A minibinder for a DUF779 protein from Nocardia

A tryptophan in a loop is the most distinctive residue of this site on a DUF779 domain-containing protein from Nocardia. Around it lie a histidine, an isoleucine, a proline and several charged side chains. All structures and outcomes here are computed, and no experiment has confirmed them.

Target sequence: MAYRSDRVAVTDRARNALRELIEQHGPILLYLPDLDRDEPAPDWLPIRDFRAGEGDTLFGRLAWHTELWMSAQAHKHFERDHLTVDVPADTGPPAGGGEPAADTAVFLLRTRRLSAAEAAASETRKRSRG

Starting binder, 84 residues: MRRRYIYAEIEDADELLEFARKHMNLVKVKKGDNWRLYKFESKDGRLTIYLYAYYDKEEGRWVFHFMAELEGEEEEEEEEEEEQ

The predicted pose of the binder on its target:
Amino acid sequence: MAYRSDRVAVTDRARNALRELIEQHGPILLYLPDLDRDEPAPDWLPIRDFRAGEGDTLFGRLAWHTELWMSAQAHKHFERDHLTVDVPADTGPPAGGGEPAADTAVFLLRTRRLSAAEAAASETRKRSRG
Amino acid sequence: MRRRYIYAEIEDADELLEFARKHMNLVKVKKGDNWRLYKFESKDGRLTIYLYAYYDKEEGRWVFHFMAELEGEEEEEEEEEEEQ
């Protein structure tokens, strides 16, 4: 089953945050847990620490070969959405004046519904004969 | 700051590595059993290249991702040339 990278994207600053995490921790992934009424936000973890539970689903692949996984409940919720992974743009002057450290990266999730054209294109790719 | 970013997935990194080894300084290497991350900087410090190699077990091959970041090119060159 092929990922649909047209379903996920990263901002430039999130792409940089991913690279910094990989520099420190090696390969990572993002995980979106069950949605609880809070604003959904993916966590990150090294792939060596990830143990997929029943129902955990690969949603798509981001920059740096970084996978976005999610629970079955989250996957159902975003079934017809496009997801963009971001980090806070500017939280004010950085403490200590440096760029955000990779260990303190807080990922954000921006969502939108697929347009009718995007939804039709996505269904065609899922049913593609190759 | 006027930065330009190029990010790409590539199938073969040999020419990029050959270029970077000849023309840039290798400033960092991080690695594990099935991945490597290289960081190169140009001698003037304005160009940085990251090359990430990762072994994709499902495809049975290495895949490569790179980013090139170039800062401040126009400001430095224009001022020096116009004054002379």

The binder presents a sheet, with its Tyr7, Tyr52, His65 and Met67 against the target's Trp64. Each mutant is made from the working design, the best so far, and compared with it. All edits are to the binder.

The first mutant combines p.Tyr7Leu, p.Lys30His and p.Tyr52Leu and is predicted to bind far worse. Tyr7, on the first strand, packs against target Arg15, Ala63 and Trp64 and hydrogen-bonds to the Trp64 backbone. Leucine meets target His65 instead, while Leu52 loses the tryptophan and His30 leans on target Glu23. The binder shifts, and no single edit can be blamed.

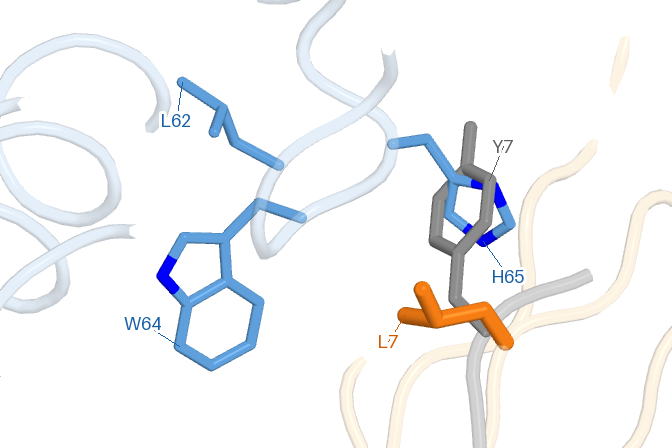
The p.Tyr7Leu site by target Leu62, Trp64 and His65, with the earlier binder overlaid, the old side chain gray, the new orange and target residues blue. The close-ups each come from a single predicted structure, whose polar contacts are dashed; the text goes by what most predictions agree on, which may be fewer bonds.

Together, p.Tyr7Asp, p.Glu9Ser and p.Phe66Ala are far inferior by the score. Asp7 trades the ring's contacts for a salt bridge to target Arg15, Ser9 gives up the bridge to target Arg61, and Ala66 loses a faint touch on target Trp64.

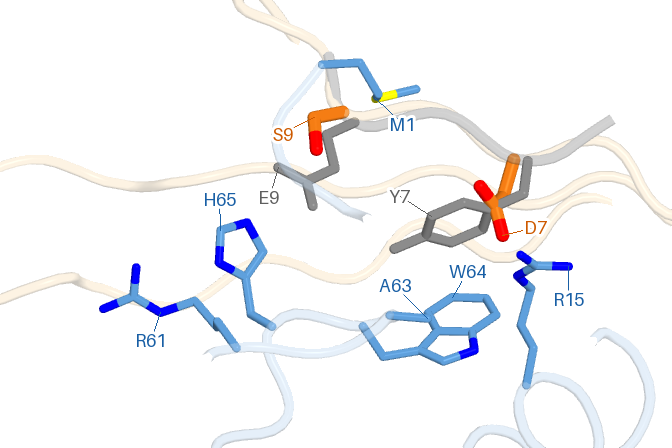
Edits p.Tyr7Asp and p.Glu9Ser near target Arg15, Arg61 and Trp64.

Alone, p.Tyr7His is predicted to bind far worse. The binder docks differently, with His7 against target His65 and tyrosine's contacts gone. A smaller, more polar ring apparently cannot fill the same space.

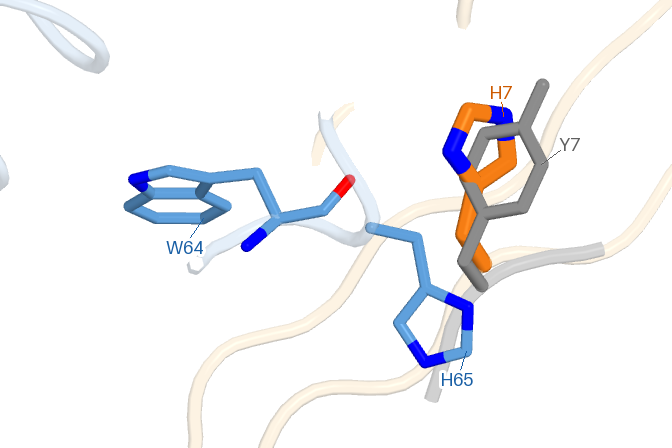
Edit p.Tyr7His by target Trp64 and His65, earlier binder overlaid.

The p.Tyr52Leu mutant is inferior by the score. This fourth-strand position packs on target Ile22 and Trp64 both before and after, so the contacts leave the drop unexplained. Leucine may cover that nonpolar patch less fully.

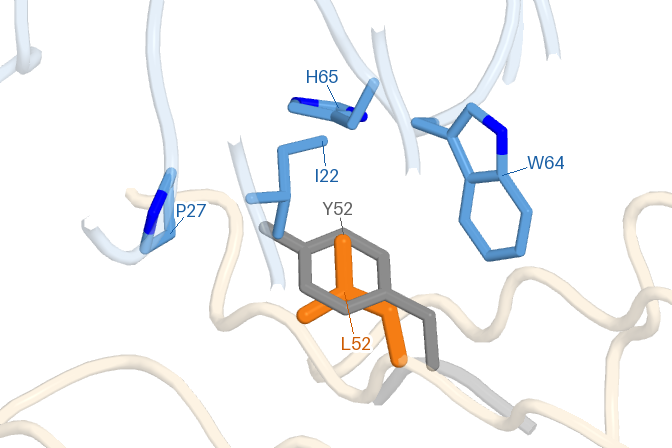
Edit p.Tyr52Leu beside target Ile22, Pro27 and Trp64.

With p.Glu58Thr, the binder is predicted to bind better, and this becomes the working design. Neither side chain at this loop position touches the target steadily, so the contacts offer no explanation.

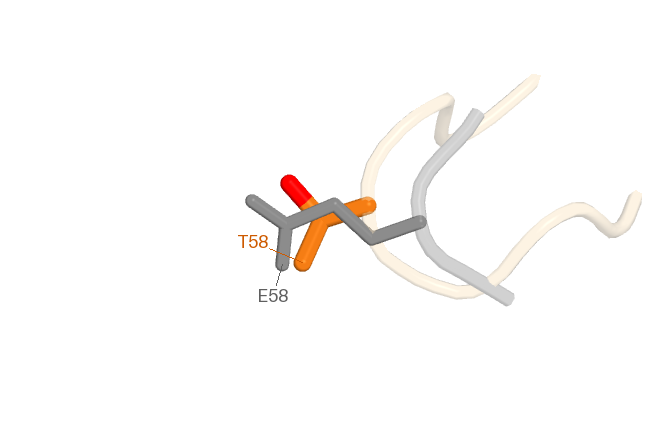
Edit p.Glu58Thr, with no target residue close enough to draw.

The p.Tyr7Glu mutant is far inferior by the score. Glutamate keeps the hydrogen bond to the target's Trp64 backbone and forms a salt bridge with target Arg15, but the ring's packing disappears. Polar bonds alone seem insufficient here.

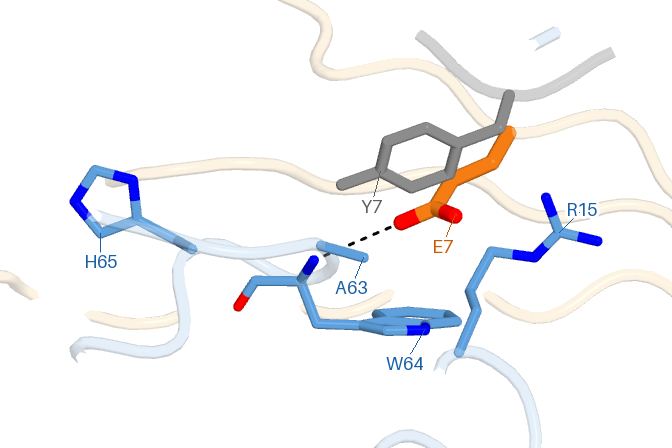
Edit p.Tyr7Glu among target Arg15, Ala63, Trp64 and His65.

Much worse binding is predicted for p.Leu37Lys. Leu37, on the third strand, rests on target Glu23. Lysine might be expected to pair with that acid, yet no reliable complex emerges. A charge may be costly where a nonpolar side chain was packed.

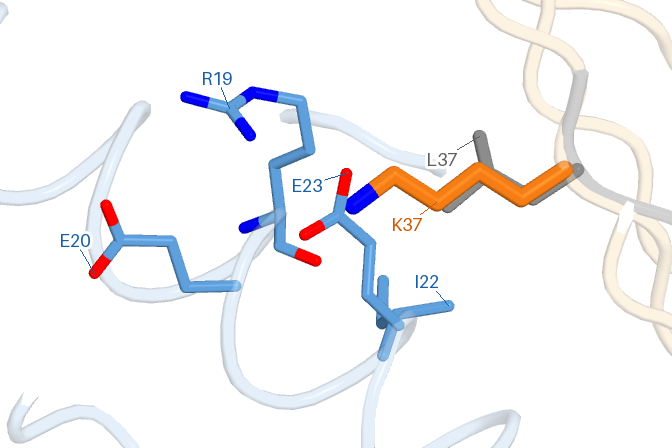
Edit p.Leu37Lys placed on the earlier pose near target Arg19, Ile22 and Glu23.

By the score, p.Phe66Pro is far inferior. Phe66 only grazes target Trp64, but the mutant has no dependable placement. Proline lacks the amide hydrogen that strands use to pair, so it probably disrupts the fifth strand.

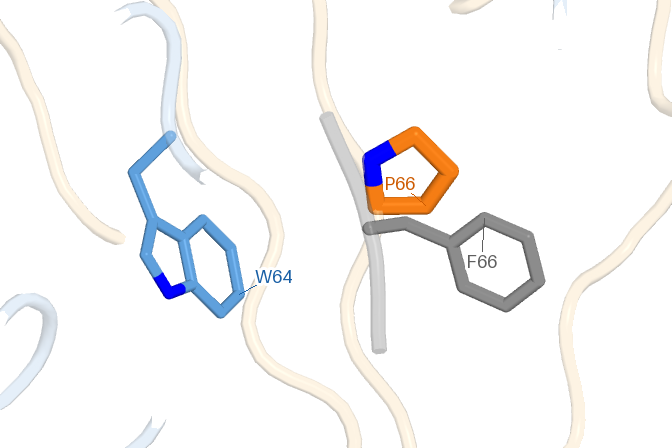
Edit p.Phe66Pro placed on the earlier pose near target Trp64.

The combination of p.Glu9Ser, p.Leu37Ala and p.Tyr52Ile is predicted to bind far worse. Glu9 by now only brushes target Tyr3, and serine makes no steady contact. Ala37 falls short of target Glu23, while Ile52 retains target Ile22 and Trp64. Binder Tyr50 and Asp56 also lose hydrogen bonds, suggesting a general loosening.

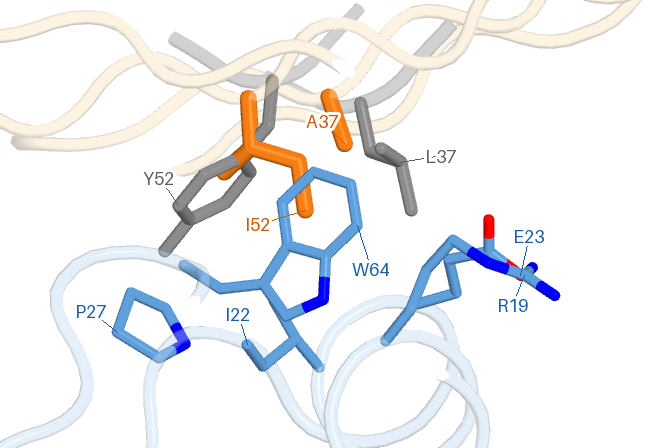
Edits p.Tyr52Ile and p.Leu37Ala near target Ile22, Glu23 and Trp64.

A mutant carrying p.Tyr5Leu, p.Tyr50Arg and p.Tyr52Phe is far inferior by the score. Leu5 loses tyrosine's hydrogen bond and packing with target Asp12, while Phe52 adds target Arg19 and Glu23 to its neighbors. Arg50 forms a salt bridge with Glu23 but puts a positive charge beside Arg19, where tyrosine made a hydrogen bond. Repulsion may contribute, though it is not tested separately.

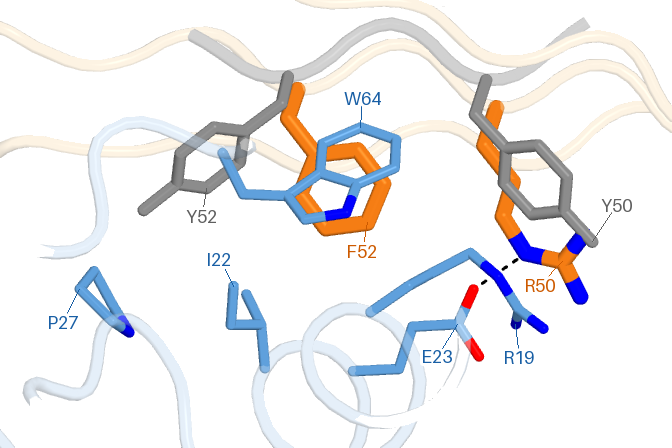
Edits p.Tyr52Phe and p.Tyr50Arg near target Arg19, Glu23 and Trp64.

For p.Tyr7Val, the prediction is far worse binding. Valine still touches target Arg15 but reaches neither Ala63 nor Trp64, and new polar contacts elsewhere do not compensate. With the other replacements, this suggests that position 7 needs both tyrosine's broad ring and its hydrogen-bonding tip.

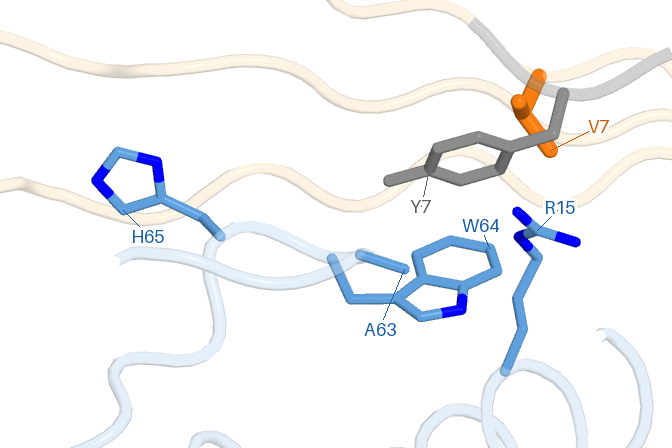
Edit p.Tyr7Val among target Arg15, Ala63, Trp64 and His65.

Combining p.Tyr7Val with p.Tyr54His and p.Gln84Glu gives a mutant far inferior by the score. The binder shifts and Val7 loses steady contact. Tyr54 packs on target Pro27, Ile47 and His65, whereas histidine only skims Ile47. Residue 84 stays clear of the target. Since valine alone causes a large drop, little can be inferred about the other edits.

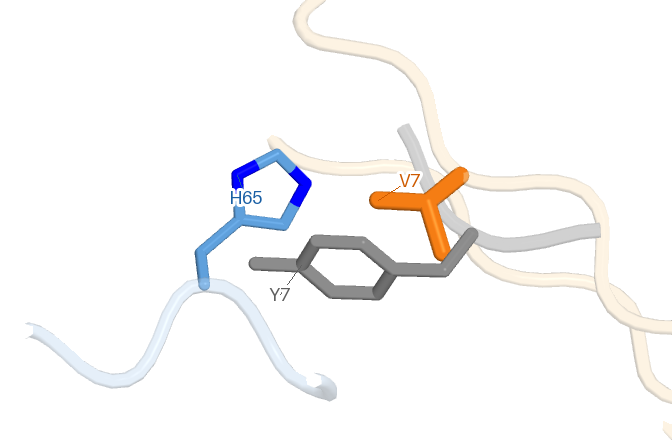
Edit p.Tyr7Val near target His65, earlier binder overlaid.

The p.Glu83Asp mutant is about level by the score and is not kept. It exchanges one acid for another in the binder's tail, where neither makes steady contact with the target.

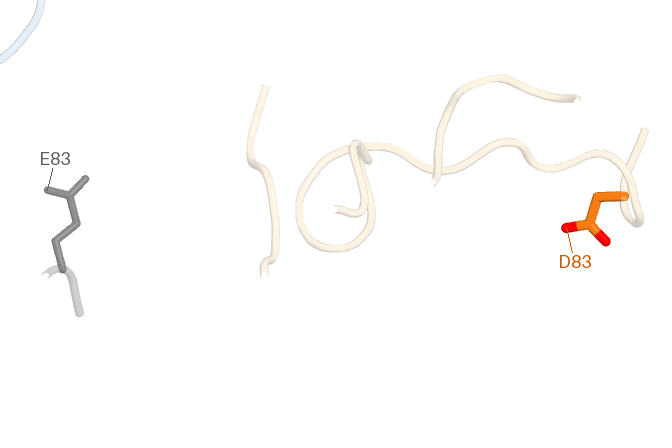
Edit p.Glu83Asp, earlier binder overlaid, with no target residue within drawing range.

On its own, p.Tyr52Phe is predicted to bind worse. The ring keeps target Ile22 and Trp64 and adds Pro27. Only the hydroxyl is removed, so it may matter, although no hydrogen bond from it appears to explain the result.

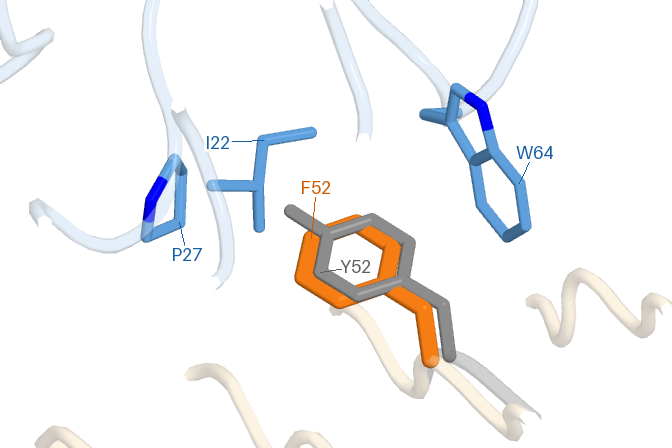
Edit p.Tyr52Phe beside target Ile22, Pro27 and Trp64.

The score ranks p.Tyr52Glu as far inferior, and no trustworthy docking is found. The edit would put a carboxylate where tyrosine packs on target Ile22 and Trp64. Shedding water there without a charged partner is probably expensive.

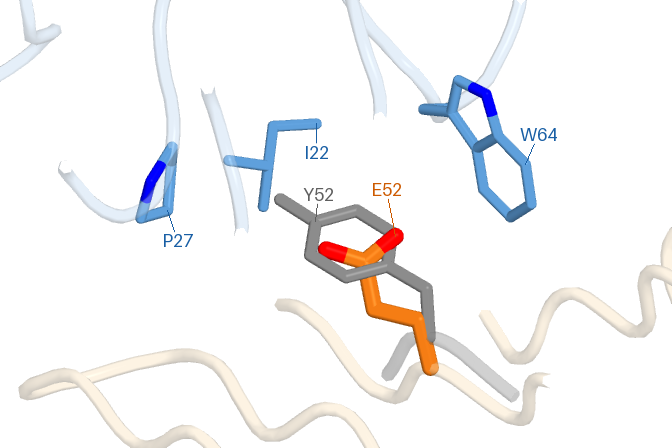
Edit p.Tyr52Glu placed on the earlier pose by target Ile22, Pro27 and Trp64.

Better binding is predicted for p.Met67Glu, which joins the working design. Methionine on the fifth strand packs on target Trp64. Glutamate preserves that contact and adds salt bridges to target Arg15 and Arg19. It likely suits this spot because its carbon stem can lie against the ring while its charge reaches the arginines.

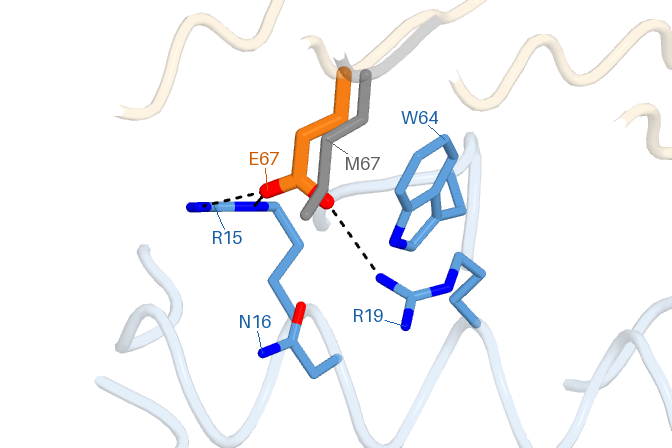
Edit p.Met67Glu among target Arg15, Asn16, Arg19 and Trp64.

The p.Leu37Phe mutant is predicted to bind about as well, leaving the working design unchanged. Phenylalanine extends leucine's packing on target Glu23 to Arg19 and Ile22, while binder Glu59 loses its salt bridge to target Arg61. The position seems to tolerate a larger nonpolar group.

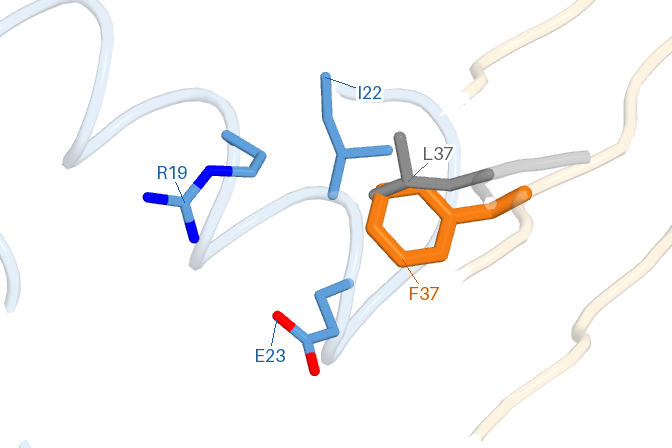
Edit p.Leu37Phe against target Arg19, Ile22 and Glu23.

By itself, p.Asp56Leu is inferior by the score. Asp56, on the fourth strand, forms a salt bridge with target Arg61 and a hydrogen bond with target His65. Leucine replaces these with packing on target Arg61 and Glu67. Binder Tyr7 also loses its hold on target Ala63 and Trp64, which may account for the drop.

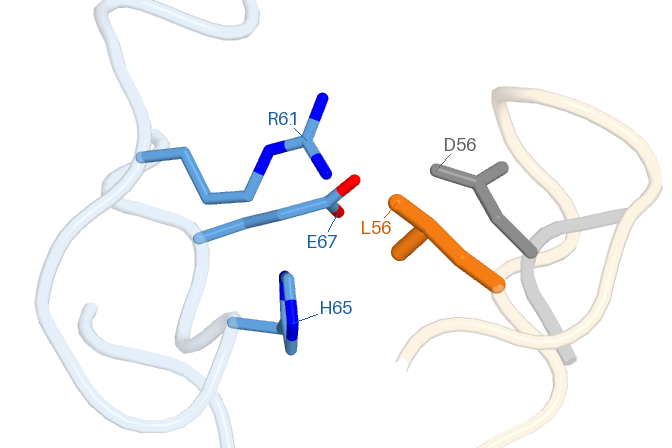
Edit p.Asp56Leu near target Arg61, His65 and Glu67.

Joining p.Tyr54Met, p.Asp56Leu and p.His65Ala yields a mutant superior by the score, which becomes the working design. Met54 keeps only target Pro27 from tyrosine's contacts. Ala65 stays on target Trp64 but no longer touches target His65, which binder Glu9 now packs against. Leu56 again lies on target Arg61 and Glu67, binder Thr58 hydrogen-bonds to that glutamate, and this time Tyr7 holds its place. Smaller side chains at 54 and 65 may let the sheet accommodate leucine, but their effects cannot be separated.

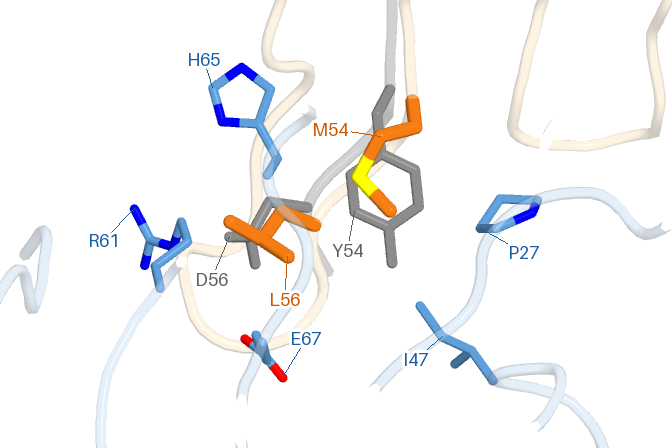
Edits p.Tyr54Met and p.Asp56Leu near target Pro27, Ile47, Arg61, His65 and Glu67.

This design is the best overall, carrying p.Tyr54Met, p.Asp56Leu, p.Glu58Thr, p.His65Ala and p.Met67Glu. It is predicted to bind far better than the starting binder, with a confidently modelled interface.

Final sequence: MRRRYIYAEIEDADELLEFARKHMNLVKVKKGDNWRLYKFESKDGRLTIYLYAMYLKTEGRWVFAFEAELEGEEEEEEEEEEEQ

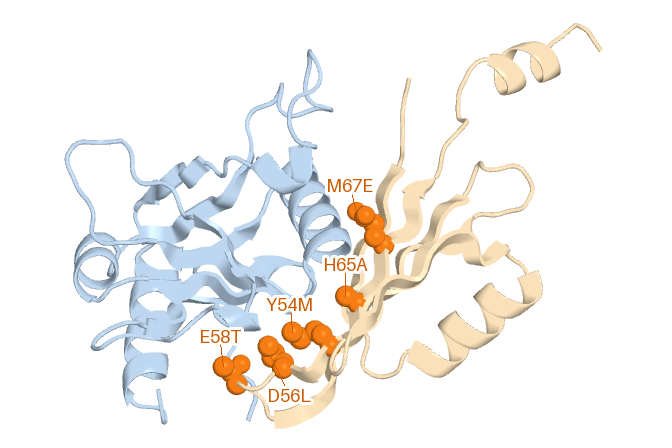
The final complex, target pale blue and binder pale orange, with side chains changed from the start as orange spheres.

The predictions favor a binder that packs around the target's Trp64. Binder position 7 wants tyrosine, to cover target Arg15, Ala63 and Trp64 and bond to the loop backbone. Position 52 also prefers tyrosine, against target Ile22 and Trp64, while glutamate at 67 complements target Arg15 and Arg19. Leucine or phenylalanine suits position 37, beside target Glu23. Binder Trp35 and Tyr50 pack on the target near Pro27 and Arg19 respectively, though neither is varied alone. Leucine at 56 is favored only together with Met54 and Ala65, and threonine is preferred to glutamate at 58. The predictions argue against replacing Tyr7, even for a salt bridge, and against glutamate at 52, lysine at 37 or proline at 66.